Designing a nanobody against endoribonuclease YbeY

The surface this nanobody covers on YbeY, an endoribonuclease from Bacillota, spans several strands, part of a helix and nearby loops, mixing hydrophobic side chains with charged ones. All structures and binding effects here are computational predictions, not experimental measurements.

Target sequence: MNILFDNRQNEIEIDENIIELIKKSILEVIKSEKLDENIMVSVSFVDDEEIQELNKNFRGVDSSTDVLSFPIDDEFQIEERILGDVVINTKRVIEQAQEFRHSNEREMSYLTVHSVLHLLGYDHIEEEDRLIMRSKEKIIMDNLKIYR

Starting nanobody: EVQLLESGGGEVQPGGSLRLSCAASGFTFSSYRMSWYRQAPGKQREWVSTIFSNGSILYAESVKGRFTISRDNAKNTLYLQMSSLRAEDTAVYYCAAGPGFYFYGLKEPEEGYDYWGQGTLVTVKP

A model of the two together, with the target as the first chain:
């Protein structure tokens, strides 16, 4: 498993503990989905302004969000399976961790799990799909055992 | 001012070799994703290879095994060693620098890169 990290913000210190937590979160999604661990994925930590610009430039949506997922198709043929990009808005991590009364670390783990499931093709546009994706998120988060 | 200056292009016989260089200035080279793109006459610009800041490397299938991308962070220089050249490799080769690890940016080069060089022409004779 090859994870490319890029820290582009200073609202949350991205230390080795957070890096290992995100690696563990991604690995748990891969295991839960019974996939080969020979994968590549990028994880970027950005501020609110940068994620709004990314959303505008690549999605045509001029608004901020908590996380972006950019899946990649098969035209990039390499030995590893490329899942795509995860982009985390650390401002929203702080706000949502406060709102839901858990740690920033747990919120980062959740957004990572959520985003990787999107890279694998799950969505939550329709109610039935939302319930399936939420169920998978719950199982994965329970397996990670991140208590606050 | 940011600059990317390609060099090393020229004329070569089929089966020959060339080494392209891209000298970078005006940004923190070691933290950037660096790529080579090429554009043959009448065709769309196509991705050739990328080297990420952590040293991970990707190649287009059409060049795998023949081209080697590398970087020298001390000299702020990107390289492309080309061997076993074919007529189909004839193109203008461009150096590009993008921040971060946005794989989707490889697919969307106009938005995925902050800086582009002016290009160096490689001609492989028929």
């Amino acid at each position: 498993m090859n994870i490319l990290f890029d820290n582009r913000q200073n609202e949350i210190e991205i230390d080795e503990n957070i890096i290992e937590l995100i690696k563990k979160s991604i690995l748990e999604v891969i295991k839960s989905e019974k996939l080969d661990e020979n994968i590549m994925v990028s994880v970027s930590f950005v501020d609110d302004e940068e994620i709004q610009e990314l959303n505008k430039n690549f999605r045509g949506v001029d608004s901020s969000t908590d996380v972006l997922s950019f899946p990649i198709d098969d035209e990039f043929q390499i030995e590893e399976r490329i899942l795509g990009d995860v982009v985390i808005n650390t401002k929203r991590v702080i706000e949502q961790a406060q709102e839901f009364r858990h740690s920033n670390e747990r919120e980062m783990s959740y957004l990572t799990v959520h985003s990787v499931l999107h890279l694998l093709g799950y969505d939550h546009i329709e109610e039935e799909d939302r319930l399936i994706m939420r169920s998978k998120e719950k199982i994965i988060m329970d397996n990670l055992k991140i208590y606050r | 001012e940011v600059q990317l200056l390609e060099s090393g292009g020229g004329e070569v016989q089929p089966g020959g070799s060339l080494r392209l260089s891209c000298a970078a200035s005006g940004f923190t080279f070691s933290s950037y994703r660096m790529s080579w793109y090429r554009q043959a006459p009448g065709k769309q610009r196509e991705w050739v290879s990328t080297i990420f800041s952590n040293g991970s490397i990707l190649y287009a299938e059409s060049v795998k095994g023949r081209f080697t991308i590398s970087r020298d962070n001390a000299k702020n220089t990107l390289y492309l060693q080309m061997s076993s050249l074919r007529a189909e490799d004839t193109a203008v080769y461009y150096c590009a620098a993008g921040p971060g690890f946005y794989f989707y940016g490889l697919k969307e080069p106009e938005e995925g890169y902050d800086y582009w060089g002016q290009g160096t022409l490689v001609t492989v004779k028929p």

Numbering runs sequentially along each chain, without an antibody scheme. Each mutant is built from and compared with the reference, the best design so far.

1. Problem: Binder Y102, in CDR3, rests against target S44, L54 and V87. What does Y to R at position 102 do? Solution: Predicted binding is weaker, and the starting design remains the reference. The mutant cannot be placed reliably, but a charge may suit this partly hydrophobic patch poorly.

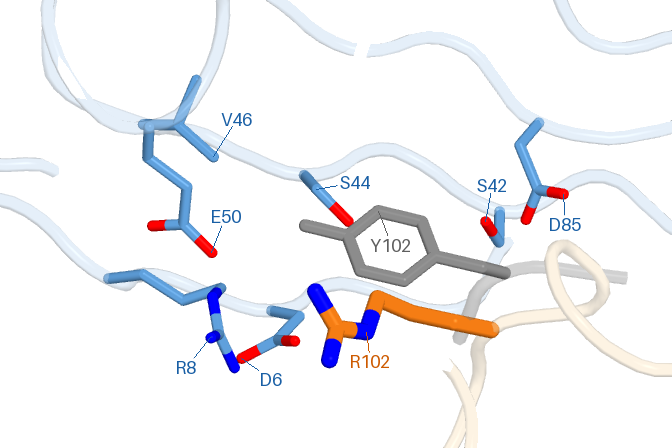
Y to R at position 102, with the old side chain gray, the new one orange and target residues, including R8, S44 and D85, blue. Here and below, any dashes link polar atoms that lie close in one sampled model; the text goes by what most predictions agree on, which may be fewer bonds.

2. Problem: Binder Y104 contacts target F58 and F70, and its backbone hydrogen-bonds to D85. How does Y to L at position 104 fare? Solution: It ranks better and becomes the reference. Leucine keeps those contacts, and binder E111 gains a hydrogen bond to target N57. A smaller hydrophobic group apparently suffices beside the phenylalanines.

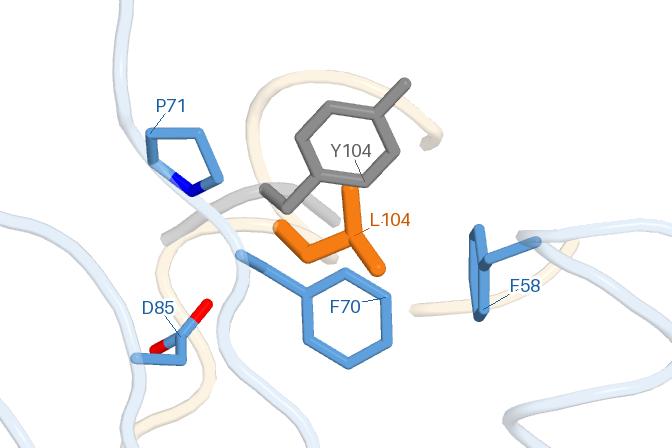
Y to L at position 104, with target F58, F70 and D85.

3. Problem: In CDR2, binder S56 hydrogen-bonds to target N2, while binder L58 meets target I78 and I82. What follows from S to G at position 56 with L to K at position 58? Solution: A large predicted loss, with no dependable pose. Either a missing hydrogen bond or a charge beside the isoleucines could be responsible.

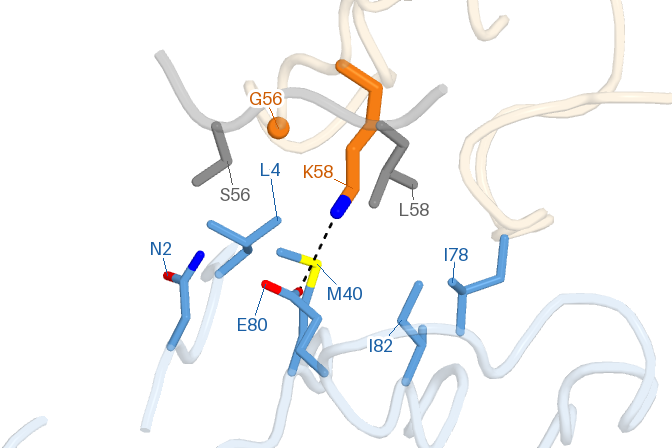
S to G at position 56 and L to K at position 58, with target N2, I78 and I82.

4. Problem: Binder F103 sits among target L4, M40, V41, S42, I72, I82, G84 and D85, its backbone hydrogen-bonded to D85. What about F to Y at position 103? Solution: Predicted binding is far weaker, and the pose is uncertain. This largely nonpolar pocket may accommodate an added hydroxyl poorly.

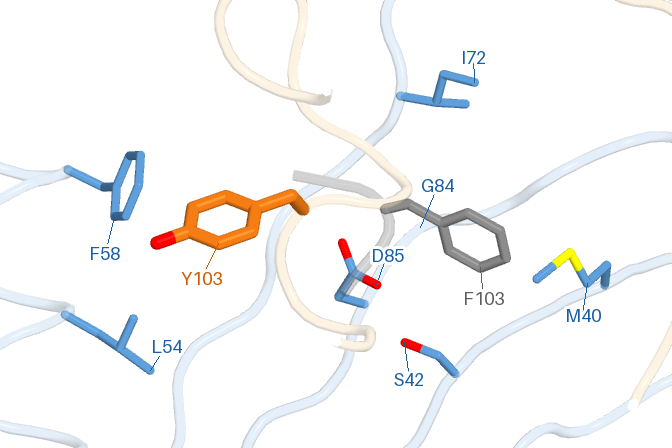
F to Y at position 103, with target M40, S42, I72 and D85.

5. Problem: Binder Y102 now touches target R8 and S44, hydrogen-bonding to R8, while binder F103 fills its pocket. How does Y to R at position 102 with F to P at position 103 compare? Solution: It ranks far worse and has no trustworthy placement. Proline lacks both the aromatic ring and a backbone NH, which may compound the cost of arginine.

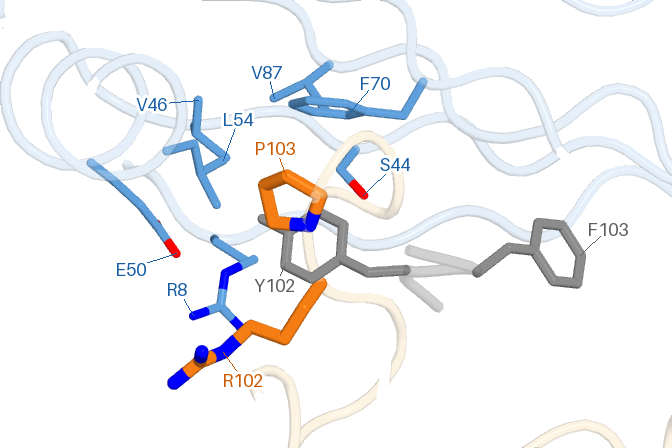
Y to R at position 102 and F to P at position 103, laid onto the earlier design's pose, with target R8, S44 and F70.

6. Problem: From those same contacts, what comes of Y to S at position 102 with F to L at position 103? Solution: Predicted binding is greatly reduced. Serine only grazes target S42 and D85, leucine contacts just G84, and binder E111 loses its hydrogen bond to target N57. The smaller side chains probably leave the site underfilled.

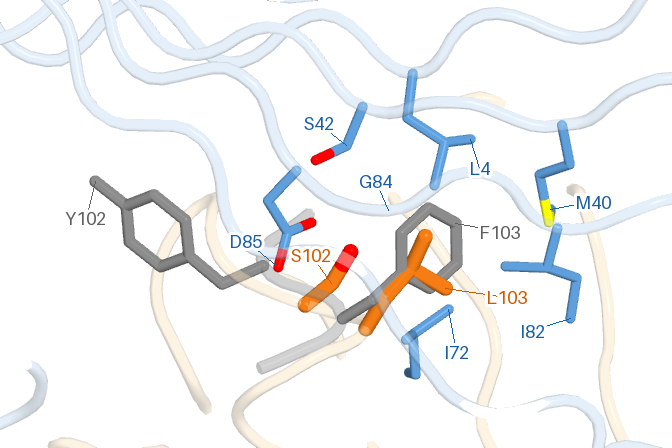
Y to S at position 102 and F to L at position 103, with target S42, G84 and D85.

7. Problem: Binder Y102 still meets target R8 and S44, and binder E108 lies against target F58. What happens with Y to L at position 102 and E to R at position 108? Solution: The pair outperforms the reference in silico and replaces it. L102 contacts target D85, while R108 touches target F58 and hydrogen-bonds to its backbone. Binder K107 gains target F76, though binder E111 leaves target N57. The new hydrogen bond may help, but neither substitution is tested alone.

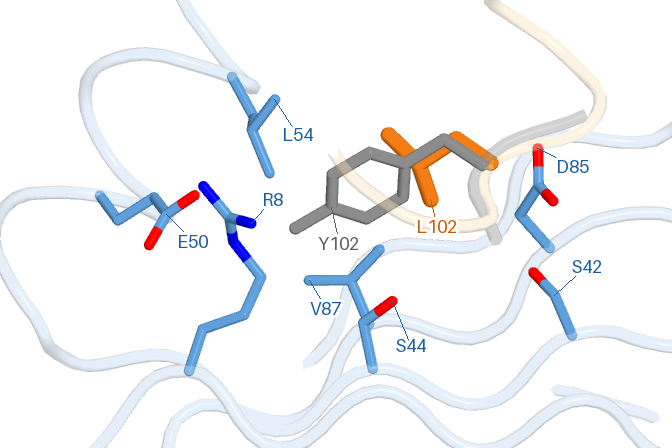
Y to L at position 102, with target R8, S44 and D85.

8. Problem: Binder N54 brushes target L4, and binder R108 holds target F58. How does N to G at position 54 with R to G at position 108 rank? Solution: Far worse. Neither glycine keeps a stable contact, and the pose shifts, taking binder F52 and F101 off target L4. Lost contacts and added flexibility could both contribute.

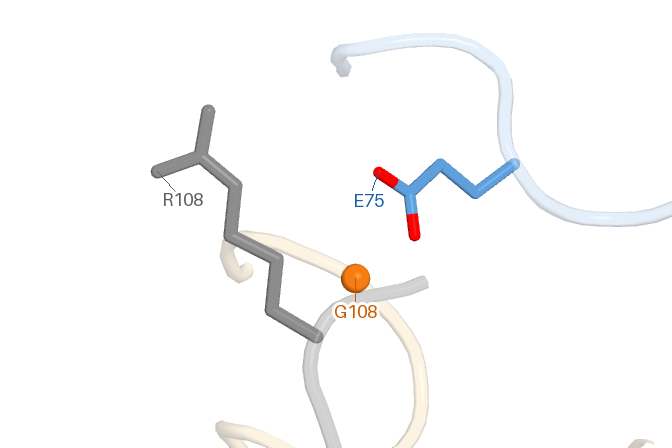
R to G at position 108, with the old binder laid onto the new pose and target E75 drawn.

9. Problem: Binder L102 touches target D85, and binder F103 occupies its pocket. What results from L to Q at position 102 with F to Y at position 103? Solution: Predicted binding is much weaker. Glutamine scarcely reaches target S44 and D85, while tyrosine keeps most pocket contacts but loses I72. Added polarity may outweigh the hydrogen bonds gained elsewhere.

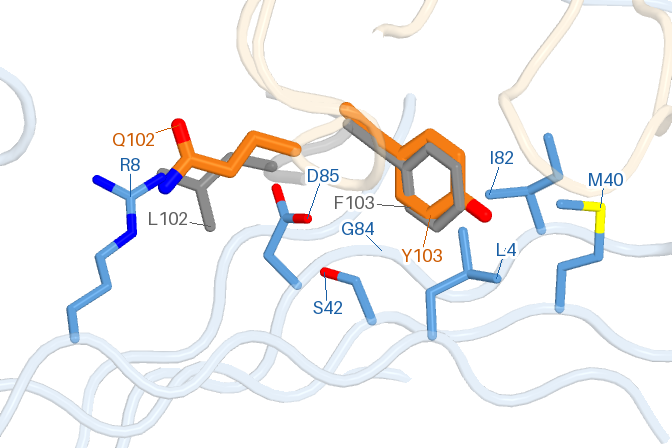
L to Q at position 102 and F to Y at position 103, with target L4, M40 and D85.

10. Problem: Binder G105 makes no lasting contact with the target. What does G to A at position 105 bring? Solution: A predicted gain, making this the reference. Alanine only skims target F58, so contacts hardly explain the result. It may steady CDR3 by restricting the backbone.

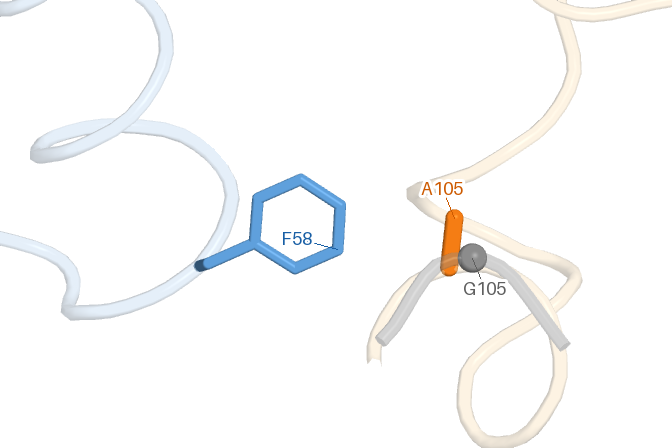
G to A at position 105, with target F58.

11. Problem: Binder F103 still spans the pocket, including target L4, M40 and I72. How does F to T at position 103 perform? Solution: It underperforms heavily in silico. Threonine keeps the backbone bond to target D85 and adds another hydrogen bond there, but nestles against only I82. That bond seemingly cannot replace the buried ring.

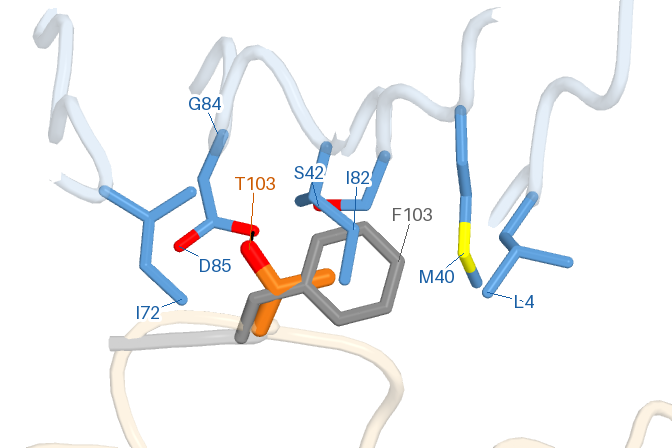
F to T at position 103, with target M40, I82 and D85.

12. Problem: Binder L106 leans on target F76, in a loop. What is the effect of L to W at position 106? Solution: Predicted binding is sharply reduced. Tryptophan keeps target F76 and adds I82, so the contacts do not explain the loss. Its bulk may strain the fit.

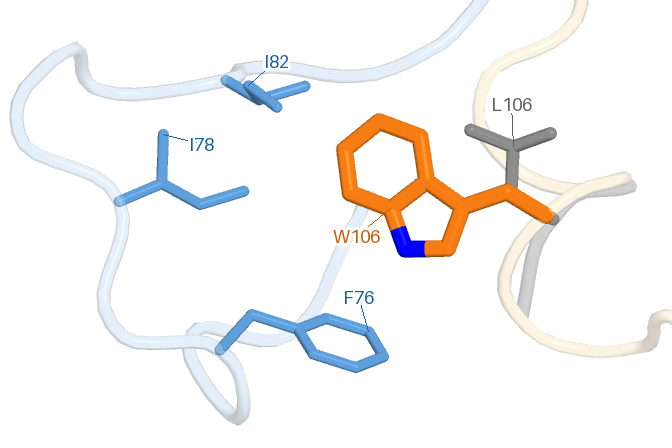
L to W at position 106, with target F76, I78 and I82.

13. Problem: With binder F103 in its pocket and bonded to target D85, what does F to N at position 103 do? Solution: The mutant ranks far worse. In a shifted pose, asparagine touches target I72 and hydrogen-bonds to D85 and the F70 backbone. Polar bonds again appear a poor exchange for hydrophobic burial.

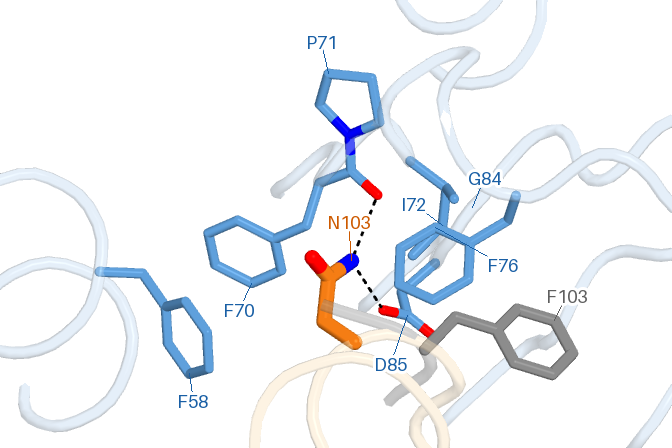
F to N at position 103, with target F70, I72 and D85.

14. Problem: Binder F101 covers target L4 and D6, and binder L102 meets target D85. What about F to K at position 101 with L to H at position 102? Solution: Predicted binding is reduced. Lysine keeps both neighbours and adds a salt bridge and a backbone hydrogen bond to target D6, while histidine touches target F58 and D85. Stripping water from these polar groups may cost more than the new contacts return.

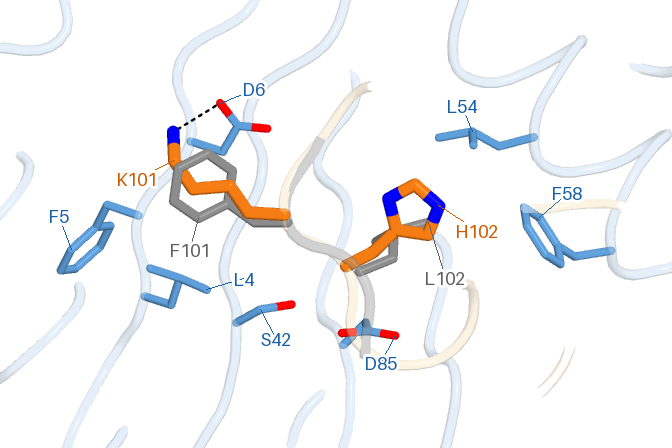
F to K at position 101 and L to H at position 102, with target L4, D6, F58 and D85.

15. Problem: Binder S56 now only grazes target L4. How does S to W at position 56 fare? Solution: The predicted loss is large. Tryptophan reaches target L4 and M40, but the nanobody moves, and its framework residues W47 and E61 leave target F76 and Q77. The large ring probably fits only by displacing the binder.

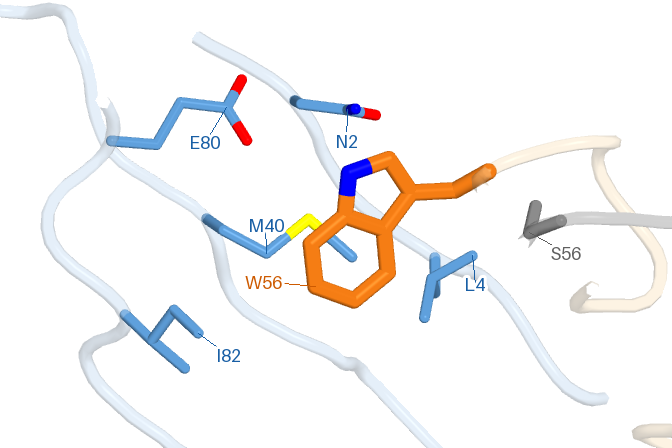
S to W at position 56, with target N2, L4 and M40.

16. Problem: Binder F103 keeps its pocket contacts in a reference that now includes A105. What does F to Y at position 103 do here? Solution: Predicted binding is again far weaker. The pose shifts, and tyrosine lies against target F58, F70 and I72, retaining the backbone bond to D85. This too suggests that the pocket disfavors the hydroxyl.

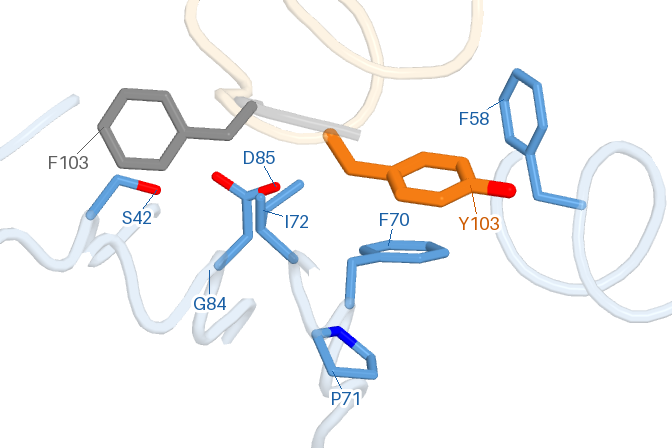
F to Y at position 103, with target F58, F70, I72 and D85.

The best design overall is mutant 10, which ranks far better than the start and has a confidently predicted interface. It carries Y to L at positions 102 and 104, G to A at position 105 and E to R at position 108.

Final nanobody: EVQLLESGGGEVQPGGSLRLSCAASGFTFSSYRMSWYRQAPGKQREWVSTIFSNGSILYAESVKGRFTISRDNAKNTLYLQMSSLRAEDTAVYYCAAGPGFLFLALKRPEEGYDYWGQGTLVTVKP

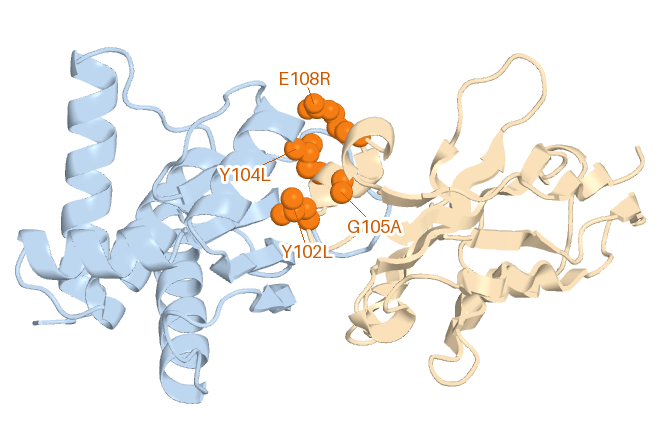
The whole final complex, with the target pale blue, the binder pale orange and side chains that differ from the start as orange spheres.

Against this target, the predictions favor a hydrophobic CDR3 centred on phenylalanine at 103, in the pocket lined by target L4, M40, I72 and I82. They favor leucine at 104 against target F58 and F70, backbone hydrogen bonds from both positions to target D85, and alanine over glycine at 105. Binder L102 and R108 are supported as a pair. Hydrophobic residues at binder positions 58 and 101 seem worth keeping, though each is changed only alongside another.

The predictions disfavor smaller or more polar side chains at binder position 103, even tyrosine, along with arginine at 102 and tryptophan at 56 or 106, despite the extra contacts that tryptophan makes.